The surface covered by this binder is a long, mostly helical face of a DUF3829 domain-containing protein from Flavobacterium. Charged and polar side chains line much of it, interspersed with patches of leucine, isoleucine and tyrosine.

Target sequence: MKKFFLSALLIGSLLACKNNTTISTSTSSLFNDDSNDSANNLISYYNAVIEYDSNASRMIDNLLNNDYNKLDEMIQAKQKTNALLTWTSFIGMNPSTNVGYGTNQINILQPEDYLDKNLSAKIKPLIEKVSQSFSETKKNYEELKKYYTNEDYKDDNWTKGSDLLGKINISSTEYYKNRDEFLRIIDTSVEEAEEKILEDHSIKEAILHAKKTLKTVDEMADLVADESTSIEAIEKTYTLLEKRLESSKSINQDKLKEQNKLEPFNSFYKAIEDIIGSIRKAKRDGEISDADYKDINYKYSYVISTYNRFVK

Starting minibinder, 70 residues: VSTEEQLRILLEIYKDEGEEFLKEIKEEVDEAVAEGGDDAEERLRKLLKRLRPFLPFKAQREKNRHYQWP

In the starting model, the binder's first helix lay along target I170, T173 and K177. Its third helix ran past target Y68, D180 and D222, and its C-terminal loop, or tail, reached target Y46, E194 and Y307. Every structure and outcome described here was inferred by computation, and none was measured. Each step made one or more substitutions in the parent sequence, meaning the best design up to that point.

## Step 1: Q68→I

Q68→I scored about level with the parent sequence and was not kept. In the tail, glutamine had hydrogen-bonded to the backbone of target N47 and rested against I50. In a shifted pose, isoleucine lay against target I43, Y46, V190 and E194, while binder K63 lost its salt bridge to target D61. The gains and losses may have cancelled.

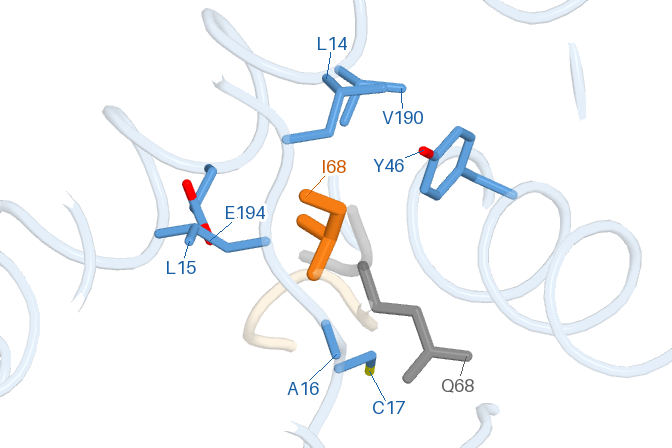
Q68→I near target Y46, V190 and E194, with the old binder overlaid on the new pose, the old side chain gray, the new one orange and target residues blue. Each close-up shows one of several predicted models, with close polar atoms joined by dashes; the description keeps to bonds found in a majority of the models.

## Step 2: Q60→T + R61→Y + Y67→L

The calculation was indifferent to Q60→T + R61→Y + Y67→L, so the parent sequence stayed. Binder position 60 made little contact in either form. Tyrosine at 61 traded a salt bridge with target D222 for packing against A221 and Y300. As the pose moved, binder residue 67 left target L214, I304 and Y307 for H201, I207 and V311, exchanging one largely hydrophobic patch for another.

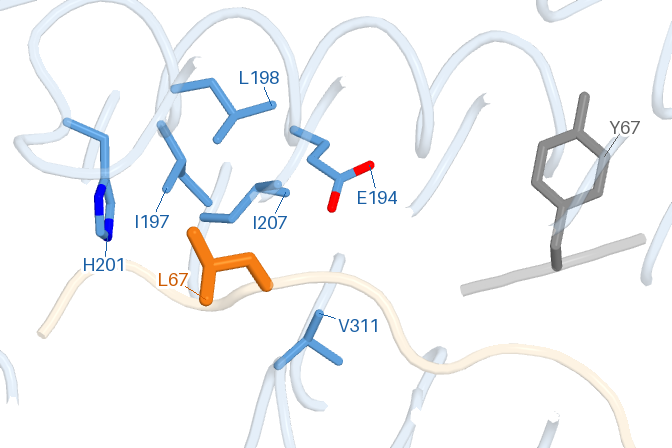
Y67→L near target E194, H201, I207 and V311, with the old binder overlaid on the new pose.

## Step 3: A32→V + L55→I + P70→F

A32→V + L55→I + P70→F outperformed the parent sequence in silico, and all three substitutions were carried forward. The terminal proline had touched only target V311. Phenylalanine reached target I197, L198, H201 and I207, a patch suited to a large nonpolar ring, and its backbone hydrogen-bonded to E194. Binder I55 settled against target T173, which leucine had only grazed, while position 32 in the second helix remained outside the interface. The ring is a plausible contributor, but no substitution was tested alone.

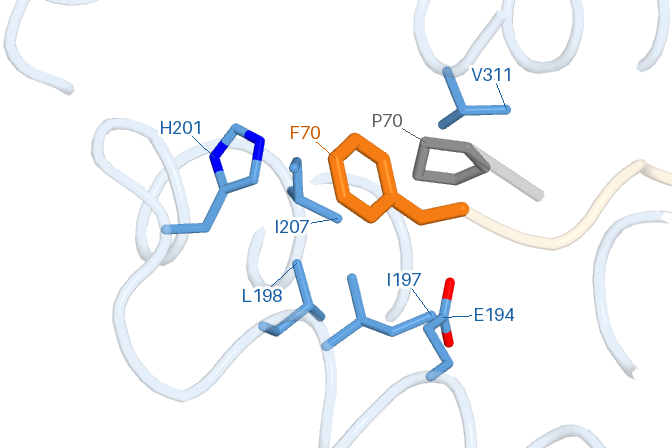
P70→F with target E194, I197, L198, H201, I207 and V311.

## Step 4: H66→M

H66→M scored below the parent sequence and was dropped. Histidine, at the start of the tail, had rested on target L183. In the altered pose, methionine met target L214 and I304, while binder Y67 lost its contact with target L214 and its backbone hydrogen bond to Y46. The new hydrophobic side chain may have displaced its own neighbor.

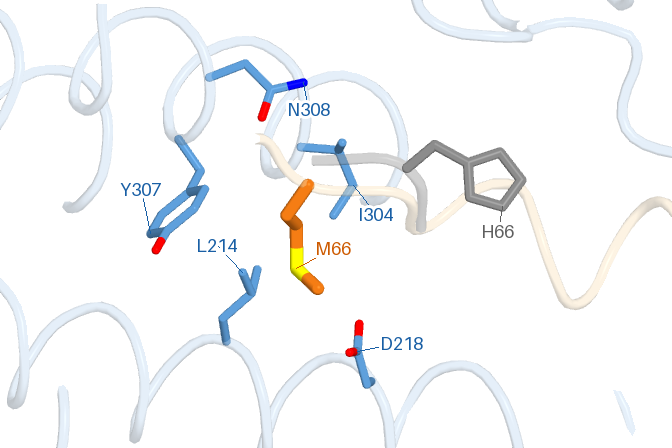
H66→M near target L214, I304 and Y307, with the old binder overlaid on the new pose.

## Step 5: I13→Q + R52→Y + Q68→I

The calculation strongly disfavored I13→Q + R52→Y + Q68→I, and the set was discarded. Binder I13 had lain against target T173, E174 and K177, binder R52 against target Y68 and N169, and binder Q68 against target N47 and N308. The variant could not be placed reliably, so its contacts offered no explanation. Q68→I alone had been neutral in an earlier background, which casts tentative suspicion on the other two substitutions.

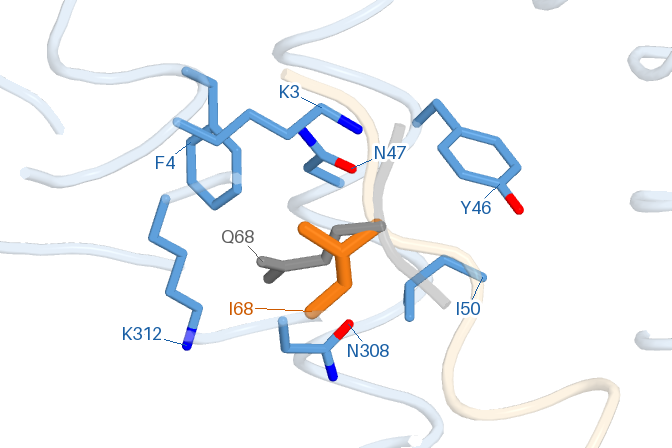
Q68→I with target Y46, N47, I50 and N308.

## Step 6: A40→E

A40→E scored far below the parent sequence and was rejected. Neither side chain at this third-helix position held a steady contact with the target, although the pose moved and binder H66 left target L183. The contacts do not explain so large a drop. One possibility is that the added charge disturbed the binder's own fold.

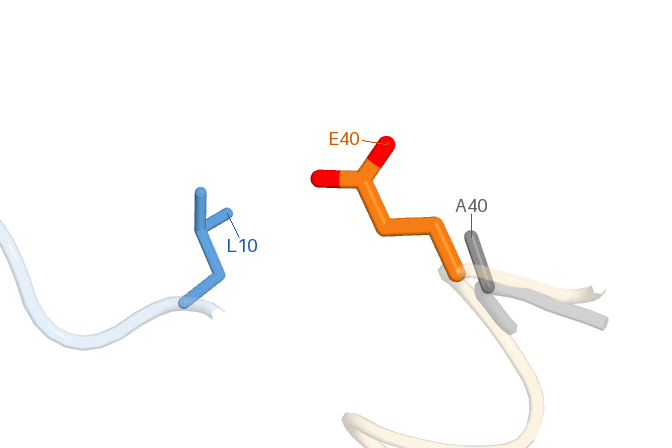
A40→E with target L10.

## Step 7: P56→I

P56→I outperformed the parent sequence in silico by a wide margin and was adopted. Proline had made no lasting target contact, whereas isoleucine met target L64, a natural hydrophobic partner. Proline also lacks the backbone NH used in helical hydrogen bonding, so replacing it may have steadied the third helix. The gain came even though the shifted pose drew binder Y67 away from target Y46, L214 and Y307 and put binder K58 near the like-charged target R184.

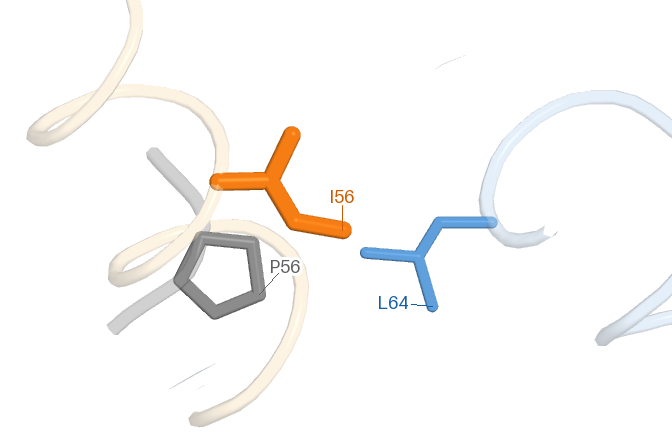
P56→I with target L64.

## Step 8: Q68→N

Q68→N made no appreciable difference to the calculation and was not retained. Binder Q68 now rested on target L214, and the shorter amide of asparagine did the same, suggesting that side-chain length mattered little here.

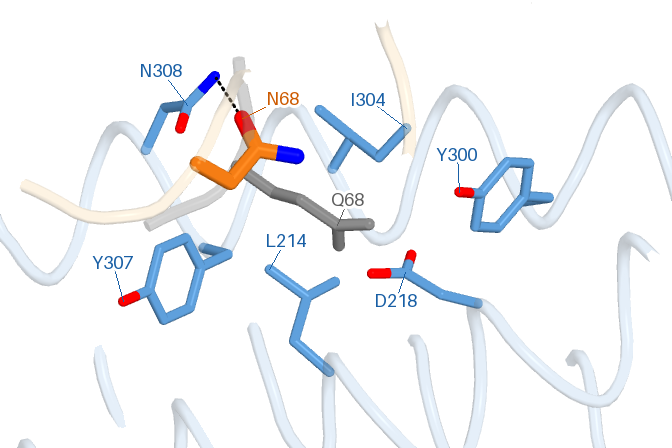
Q68→N with target L214, D218, I304 and Y307.

## Step 9: E62→G

With E62→G, the design underperformed in silico, and the parent sequence stood. This third-helix glutamate had leaned on target D180 and formed a salt bridge with R184. Glycine kept neither interaction, and in the shifted pose binder E17 also lost its bridge to target R184. Both the missing side chain and glycine's low helix propensity could have contributed.

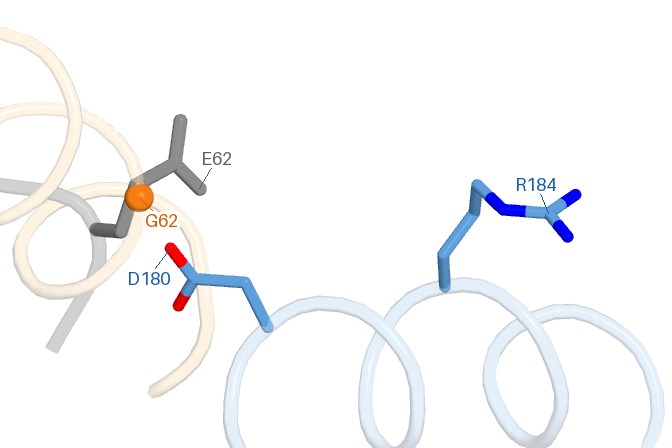
E62→G with target D180 and R184.

## Step 10: K49→A

K49→A scored on a par with the parent sequence and was not taken forward. The lysine, in the third helix, had only brushed target D72, so alanine probably gave up little by making no contact. New contacts from binder Y67 to target I50, D53 and S54 brought no evident net benefit.

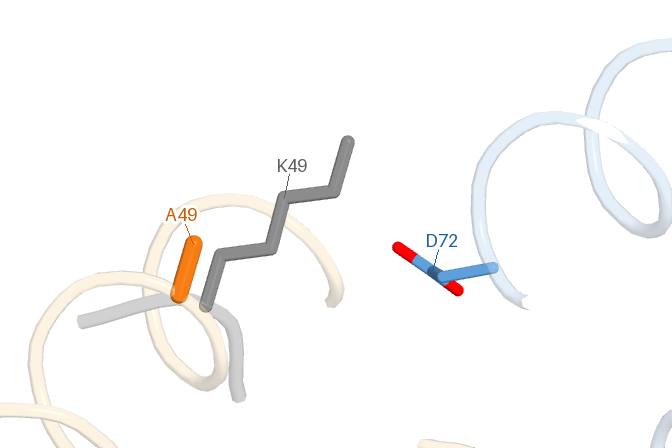
K49→A with target D72.

## Step 11: I13→S

I13→S was disfavored by the calculation and set aside. From the first helix, isoleucine had spanned target T173, E174 and K177, but serine reached only K177. The pose shifted, separating binder Y14 and E17 from target K177 and binder I55 from target T173. Even polar residues offer nonpolar carbon surface, and a small hydroxyl side chain probably covered it poorly.

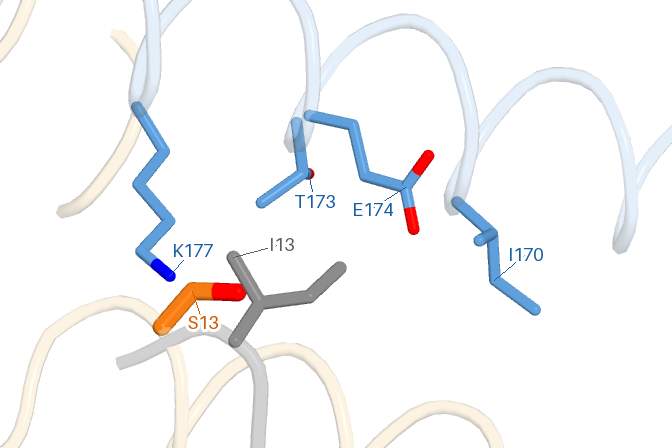
I13→S with target I170, T173, E174 and K177.

## Step 12: Q6→F

Q6→F underperformed severely in silico and was not kept. Glutamine in the first helix had sat against target G166 and hydrogen-bonded to N169. Phenylalanine touched target G166 and I170 but could not supply that bond, and binder V1 lost its hold on target D163, K167 and I170. The site appeared to prefer a slender polar group to a bulky ring.

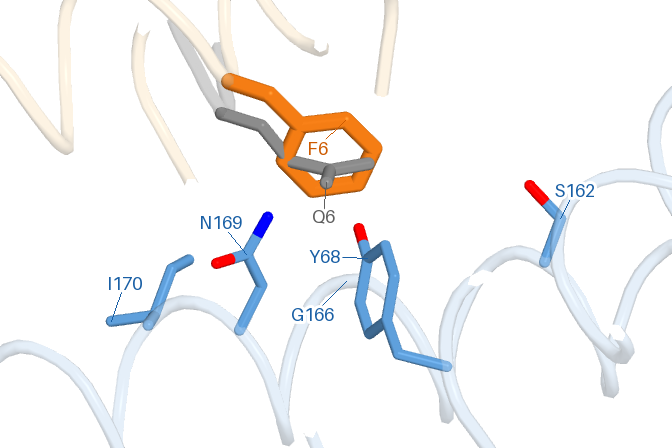
Q6→F with target G166, N169 and I170.

## Step 13: R52→K + Q60→H + R61→V

Together, R52→K + Q60→H + R61→V scored below the parent sequence, which was retained. Lysine preserved the contacts of binder R52 with target Y68 and N169, and histidine lost only a glancing approach to target D61. Valine removed the salt bridge to target D222, and the pose moved. That loss is a tempting explanation, but the same bridge disappeared in step 2 without a net penalty, so the cause remained unresolved.

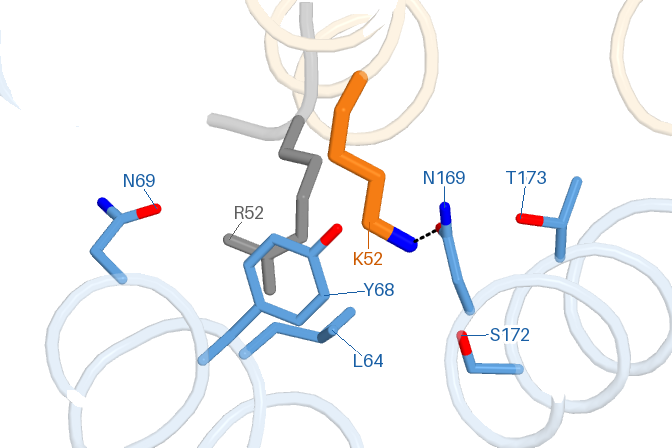
R52→K with target L64, Y68, N169 and T173.

## Step 14: E62→D + K63→L + H66→V

E62→D + K63→L + H66→V came out roughly even with the parent sequence and was not adopted. All three positions changed partners as the pose shifted. Binder residue 62 left target D180 and R184 for S301 and I304. Leucine exchanged lysine's hydrogen bond to target S57 for packing against D218 and Y300. Valine met target L214, I304 and Y307 in place of Y46, L183 and D187. New nonpolar packing may have offset the lost polar interactions.

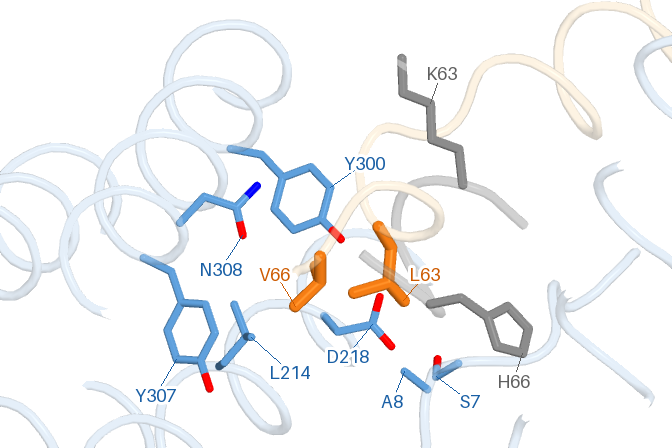
H66→V and K63→L near target L214, D218, Y300 and Y307, with the old binder overlaid on the new pose.

## Step 15: W69→Q

The calculation favored W69→Q, which joined the parent sequence. Tryptophan had lain against target Y46 and Y307. In a shifted pose, glutamine fitted among target I43, Y46, V190 and E194, hydrogen-bonding to K211 through its side chain and to N47 through its backbone. Binder Y67 regained target L214 and Y307, and binder F57 regained target A225. The narrower amide seemed to suit this partly charged site, and may have made room for the nearby binder tyrosine.

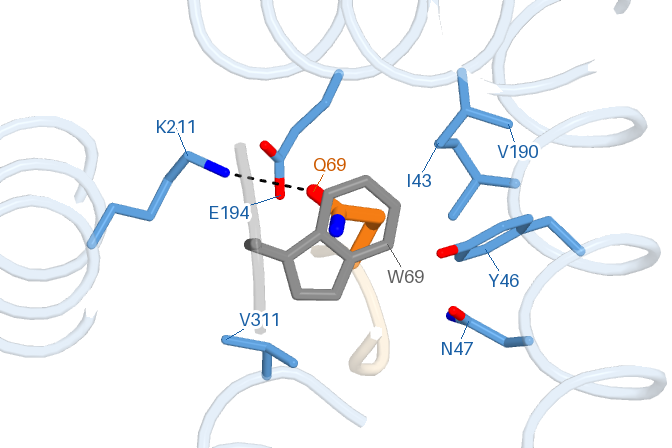
W69→Q near target I43, Y46, N47, E194 and K211, with the old binder overlaid on the new pose.

## Step 16: E17→D

E17→D left the computed ranking essentially unchanged and was not kept. In the loop after the first helix, glutamate had formed salt bridges with target K177 and R184, and the shorter aspartate held neither. Such ion pairs may contribute little when water competes for the charges.

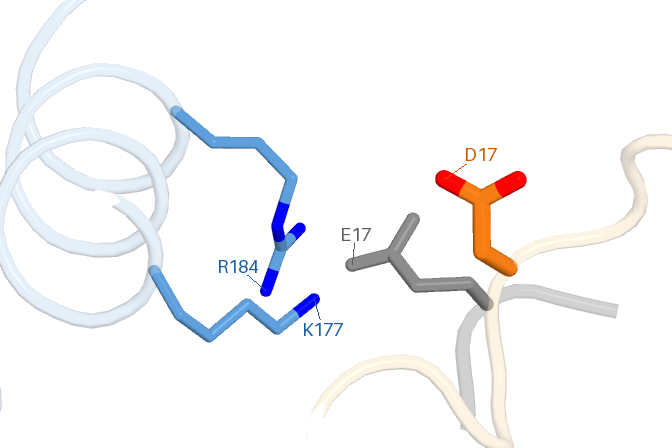
E17→D with target K177 and R184.

## Step 17: I13→K + K49→Y + R52→L

I13→K + K49→Y + R52→L scored far below the parent sequence and was discarded. Binder K13 replaced isoleucine's packing against target T173 and E174 with a hydrogen bond and a salt bridge, and binder Y49 hydrogen-bonded to target D72. Binder L52 stayed against target Y68 and N169 but lost arginine's hydrogen bond to the latter, while binder Y14 and I55 both left target T173. Disrupted packing around that threonine would agree with step 11, although no single substitution can be blamed.

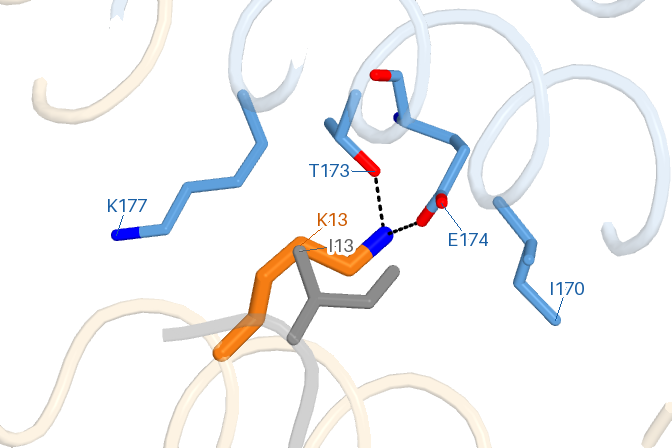
I13→K with target I170, T173, E174 and K177.

## The resulting design

The best design was the one from step 15, carrying A32→V + L55→I + P56→I + W69→Q + P70→F. It scored far above the starting design, and its interface was predicted with confidence.

Final sequence: VSTEEQLRILLEIYKDEGEEFLKEIKEEVDEVVAEGGDDAEERLRKLLKRLRPFIIFKAQREKNRHYQQF

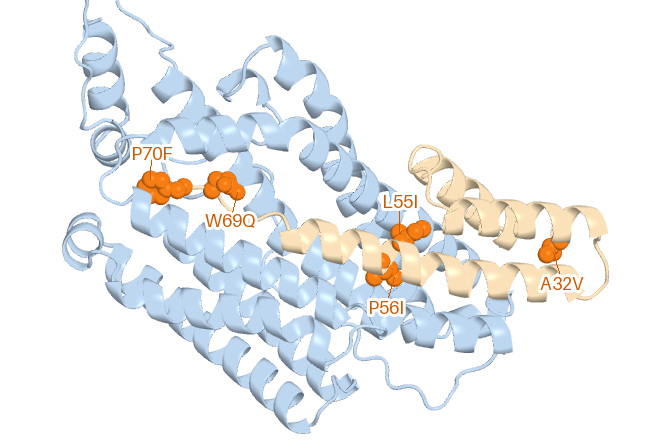
The whole final complex, with the target pale blue, the binder pale orange and the side chains that differ from the start as orange spheres.

Along the target helix running from G166 to K177, the predictions favored a hydrogen-bonding glutamine at binder position 6 and a branched hydrophobic residue at 13. In the binder's third helix, they favored isoleucine over proline at 56, facing target L64, and glutamate over glycine at 62, beside target D180. In the tail, they preferred histidine to methionine at 66 and glutamine to tryptophan at 69, within reach of target K211. Binder F70, on the hydrophobic patch around target L198 and I207, was favored as part of a set with binder V32 and I55.

The calculations tolerated shorter side chains at binder positions 17, 49 and 68. They argued against phenylalanine at 6, serine at 13, glycine at 62 and glutamate at 40, even though that last position lay outside the interface. Overall, the predictions favored a binder that kept its packing around target T173, covered the nonpolar surface at target L64, and offered slender amides to target N169 and K211.